A nanobody against a bacterial BrnT family toxin

The surface that this nanobody covered on its target, a bacterial BrnT family toxin, was a patch of beta strands flanked by loops rich in acidic residues. All structures and outcomes here were computed predictions, and none was checked by experiment.

The target sequence was: MGVRFEWDPPKAAANLRTHRVSFAEAVTVLEDEFALTREDPDAVEEPRFVTLGLSSLGNLLVVVYAYREPDIIRVISAWKANKHQRVLYEEGRS

The starting nanobody was: QWQLVESGGGLVQAGGSLRLSCTASGFTDSNYPMGWYRQTAGNEREWVAFIMSSGKTYYADSVKGRFTISRDNAKNTVYLQMNSLKPEDTAVYYCAAIEFKRVPIFHWGQGTPVTVSS

Structure prediction before any mutation:
């Protein structure tokens, strides 16, 4: 797959401090065959997307991102899913 | 098969206007996010304008106030009205549609060239 990932290093560091999730782990969520993706309804300046999926480390994460180019994804934020999101993810697997 | 067909490109003088159209076929549902990218020679494609499934619109800073994206869901068609065109707008314009299977999948048209002469 020819998709590349980028992010702002200060934002990645802040996300790791606040949410304890690295963006390096977050991008692995986009390889999850059972991931659930939707438009981010709260985005203002650019279209953004939200993906709920399992990382390569087995964590269920929510990842917010935008496309800078068709094959470049810019990661904006990521955090561990709550209980409601976990239920949604498990229902999507059925 | 998902197919996107652009039309409306051509040669226009700076300050002029063009309206691009993109019709999607092979889609099982209507109301996918659709939009426009453009590509100049020797560069990567850049985002121009998008209309989301909700109807919310987004524009790149370089085109805000000059371009307007709109949609006719009954015809599965998106339009890009380009006003006050500048030579910097010269590019091949690509229609895009986003399919939400498990992750976003971009579907692309063949492109329609736009040339803005000074």

Residues are numbered sequentially along each chain, without an antibody numbering scheme. Each mutant was one swap made on the running best and compared with it.

For the mutant with leucine in place of Pro33, in CDR1, we'd expect weaker binding than the starting design's. The proline had rested against the target's Glu39. With leucine, no reliable binding pose emerged, so there were no new contacts to explain the loss.

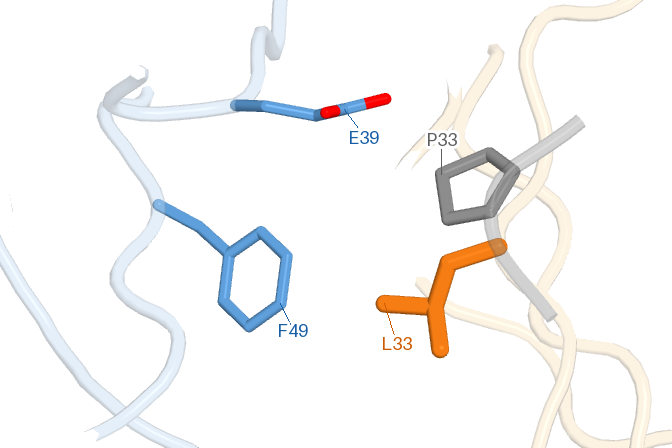
Leucine (orange) in place of Pro33 (gray), with the target's Glu39 and Phe49 in blue. Here and below, any dashes link polar atoms that lie close in one sampled model; the description keeps to bonds found in a majority of the models.

With phenylalanine in place of Tyr58, in CDR2, predicted affinity turned out higher. Both rings lay along the target's loop from Ala43 to Pro47, but only tyrosine hydrogen-bonded to the Ala43 backbone. Perhaps that bond did not repay the cost of stripping water from the hydroxyl. This mutant became the running best.

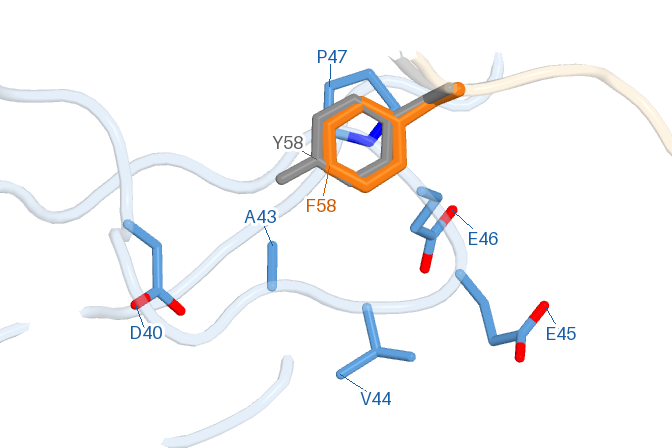
Phenylalanine in place of Tyr58, with the target's Asp40 and Ala43 through Pro47.

The mutant with arginine in place of Phe58 looked, in prediction, like a worse binder than the running best. It could not be placed on the target with confidence. The loop was acidic, but a flexible, charged side chain was presumably a poor substitute for the ring lying against it.

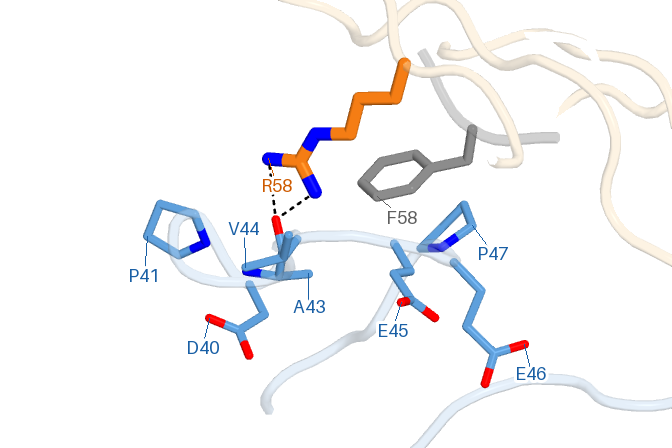
Arginine in place of Phe58, with the target's Asp40, Pro41 and Ala43 through Pro47.

The computed consequence of histidine in place of Ser53, in CDR2, was weakened binding. Serine had hydrogen-bonded to the target's Glu39 through both backbone and side chain. Histidine gave no dependable pose, possibly because its ring could not fit that close arrangement.

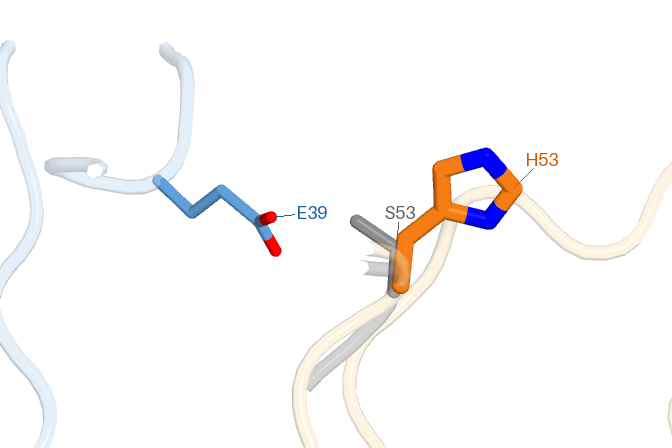
Histidine in place of Ser53, with the target's Glu39.

The modelled complex with threonine in place of Phe58 was likely looser than that of the running best. Its geometry was uncertain, so we can only infer that a short, branched side chain covered too little of the target's loop from Ala43 to Pro47.

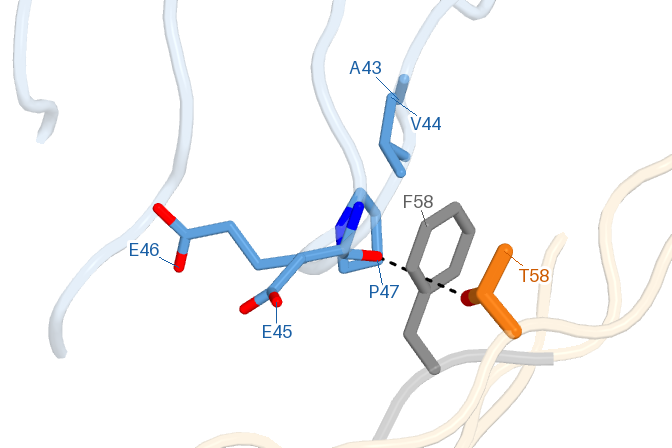
Threonine in place of Phe58, with the target's Ala43 through Pro47.

The mutant with glutamine in place of Phe100, in CDR3, was predicted to be affinity-neutral. The ring's packing on the target's Thr37, Glu39 and Phe49 gave way to a hydrogen bond with Tyr67, while the binder's Trp47 exchanged contact with the target's Glu46 for Arg68. The trade seemed roughly even, and Phe100 stayed.

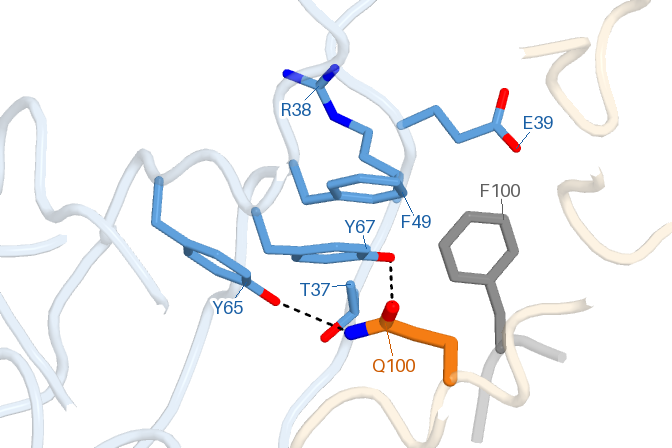
Glutamine in place of Phe100, with the target's Thr37, Glu39, Phe49 and Tyr67.

For tyrosine in place of Met52, in CDR2, we'd expect stronger binding than the running best's. Methionine had touched the target's Glu39, Pro47 and Phe49. Tyrosine packed against Glu39, Asp40 and Pro47 and hydrogen-bonded to the backbones of Asp40 and Arg48, which probably anchored it. The binder's Lys56 also gained a bond to the target's Pro41 backbone. This swap was carried forward.

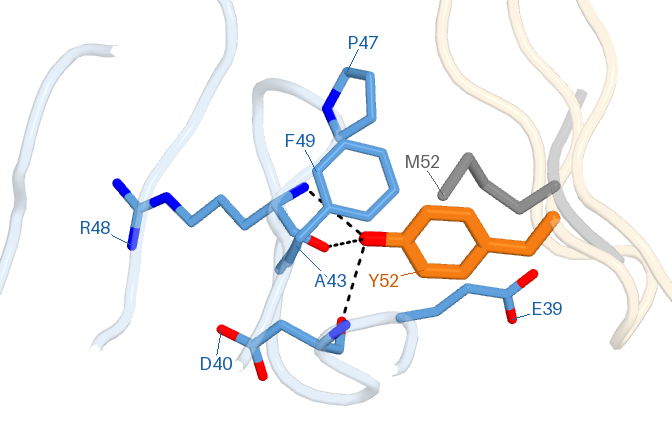
Tyrosine in place of Met52, with the target's Glu39, Asp40, Pro47, Arg48 and Phe49.

With methionine in place of Phe58, computed affinity turned out far lower. Methionine still reached the target's Ala43, Val44 and Glu46, but it missed Pro47, and the binder's Tyr52 lost that proline too. Hydrophobic character alone was apparently not enough here, where a flat ring could sit against proline.

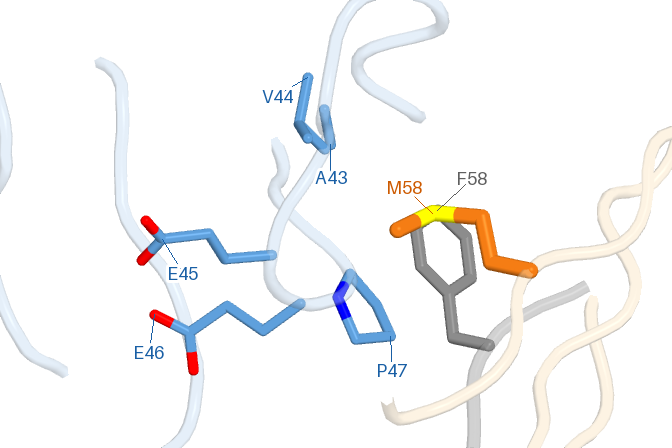
Methionine in place of Phe58, with the target's Ala43 through Pro47.

As modelled, the mutant with glycine in place of Arg102, in CDR3, looked like a better binder. Arginine's contact with the target's Glu33 disappeared, while the backbone hydrogen bond to Thr37 remained. That suggested the backbone did the useful work, and glycine may have let the loop settle more easily. This became the running best.

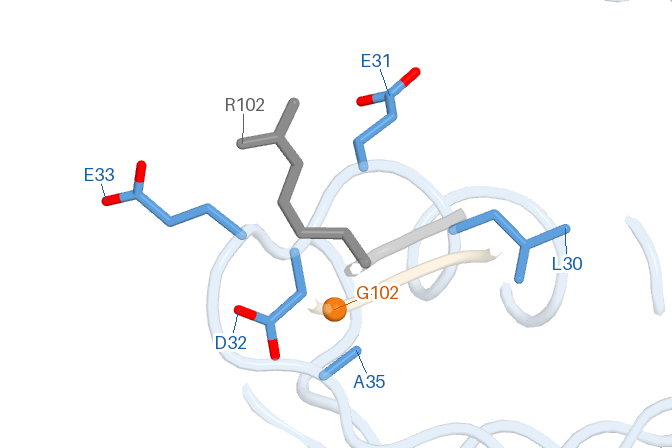
Glycine in place of Arg102, with the target's Leu30 through Glu33 and Ala35.

Alanine in place of Phe106, in CDR3, had the predicted consequence of weakening binding. Both residues touched the target's Tyr67, but a methyl group presumably offered it much less surface than a ring.

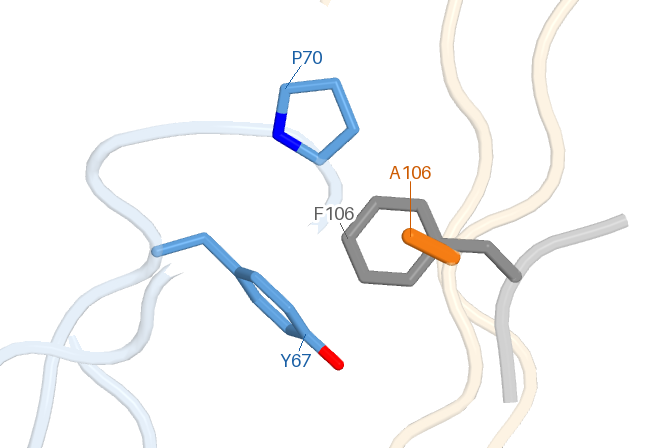
Alanine in place of Phe106, with the target's Tyr67 and Pro70.

The computed complex with leucine in place of Phe100 was likely no tighter or looser than that of the running best. Leucine kept contact with the target's Thr37, Arg38 and Phe49 and lost Glu39. An aromatic ring again seemed dispensable here, though with nothing gained, Phe100 remained.

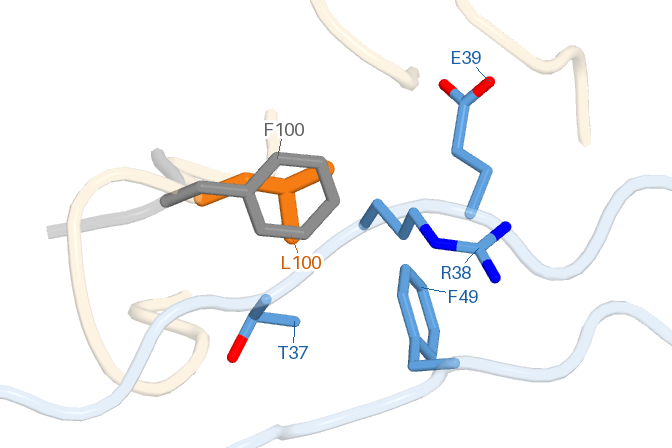
Leucine in place of Phe100, with the target's Thr37, Arg38, Glu39 and Phe49.

Arginine in place of Lys56, in CDR2, was classed as neutral for predicted affinity. Either positive side chain donated hydrogen bonds to the backbone of the target's Pro41 and Ala43, which probably made them interchangeable. Lysine was retained.

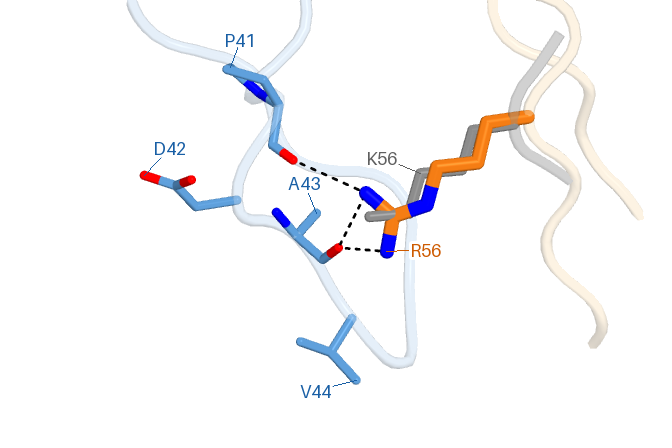
Arginine in place of Lys56, with the target's Pro41 through Val44.

For glutamine in place of Gly102, we'd expect binding to be weaker than the running best's. Glutamine kept the backbone bond to the target's Thr37, and it also touched Glu33 and hydrogen-bonded to that residue's backbone. Those added contacts did not explain the loss, although arginine too had fared worse than glycine.

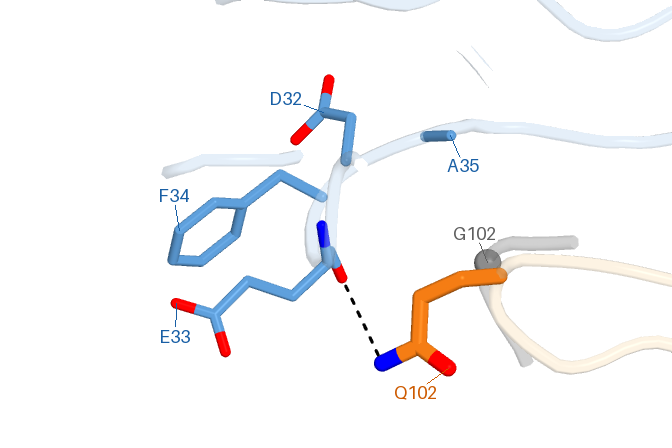
Glutamine in place of Gly102, with the target's Asp32 through Ala35.

With lysine in place of Phe58, predicted affinity came out far lower. Lysine hydrogen-bonded to the target's Ala43 backbone but gave up the ring's packing along that loop, and the binder's Tyr52 lost its bond to the target's Asp40. As with methionine, removing the ring seemed to unsettle a neighbour as well.

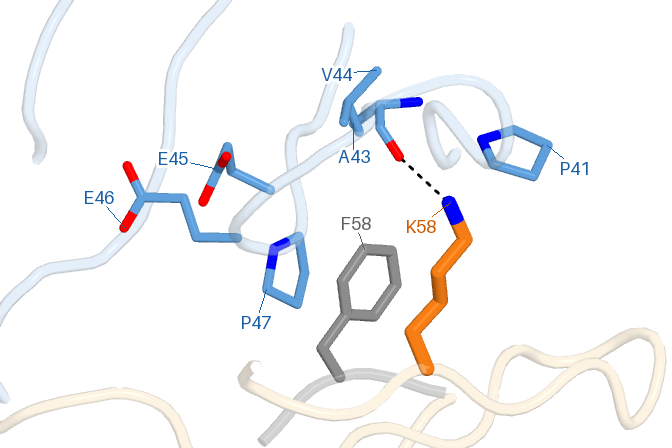
Lysine in place of Phe58, with the target's Pro41 and Ala43 through Pro47.

The mutant with histidine in place of Tyr52 looked like a far worse binder in prediction. Histidine touched only the target's Glu39, losing the packing on Asp40 and Pro47 and the bonds to the Asp40 and Arg48 backbones. The binder's Lys56 also let go of the target's Pro41. The smaller ring probably could not reach where tyrosine's hydroxyl had.

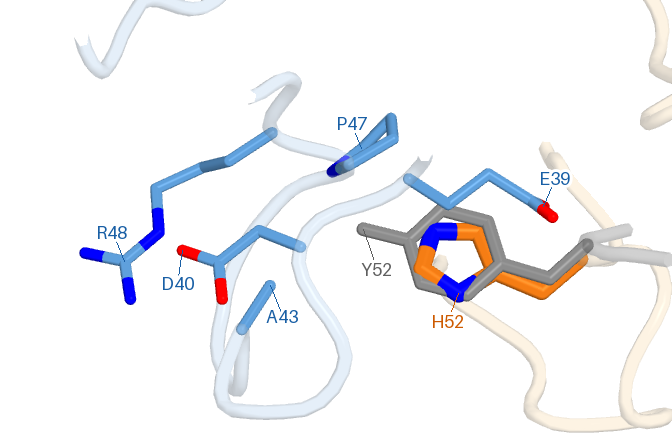
Histidine in place of Tyr52, with the target's Glu39, Asp40, Pro47 and Arg48.

The modelled complex with tyrosine in place of Pro33 was likely tighter than that of the running best. Tyrosine kept proline's contact with the target's Glu39, hydrogen-bonded to its backbone and reached Phe49. Elsewhere, the binder's Asn31 and Tyr37 gained bonds to the backbones of the target's Thr37 and Arg68, respectively. Since leucine had fared poorly here, albeit in an earlier design, the benefit plausibly came from the ring and hydroxyl more than from bulk. This swap was kept.

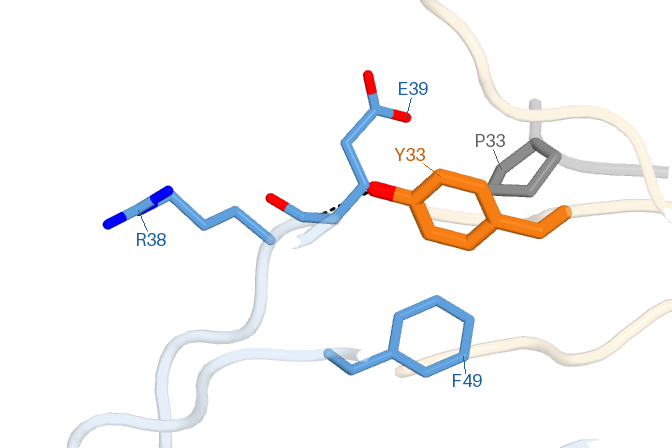
Tyrosine in place of Pro33, with the target's Arg38, Glu39 and Phe49.

The best design overall carried Tyr33, Tyr52, Phe58 and Gly102, and was predicted to bind far better than the start. Its sequence was: QWQLVESGGGLVQAGGSLRLSCTASGFTDSNYYMGWYRQTAGNEREWVAFIYSSGKTFYADSVKGRFTISRDNAKNTVYLQMNSLKPEDTAVYYCAAIEFKGVPIFHWGQGTPVTVSS

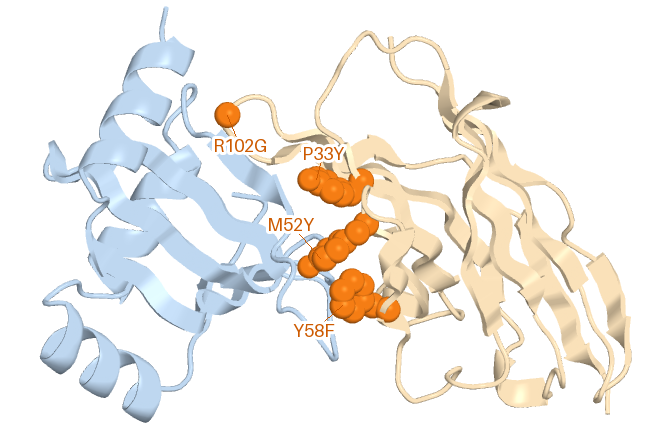
The whole final complex, with the target pale blue, the binder pale orange and the side chains that differ from the start as orange spheres.

So what did this target want from a binder? The predictions favored aromatic packing and hydrogen bonds to the target's backbone. On the binder, that meant phenylalanine at 58 along the target's loop from Ala43 to Pro47, tyrosine at 52 reaching the Asp40 and Arg48 backbones, and tyrosine at 33 against Glu39 and Phe49. They also favored a small serine at 53 bonded to the target's Glu39, a ring at 106 against its Tyr67, and glycine at 102. Binder position 100 tolerated leucine or glutamine, and 56 took lysine or arginine.

The predictions disfavored leucine at 33, histidine at 52 or 53, alanine at 106, long side chains at 102, and every nonaromatic residue tried at 58, including the positive ones that such an acidic surface might seem to invite.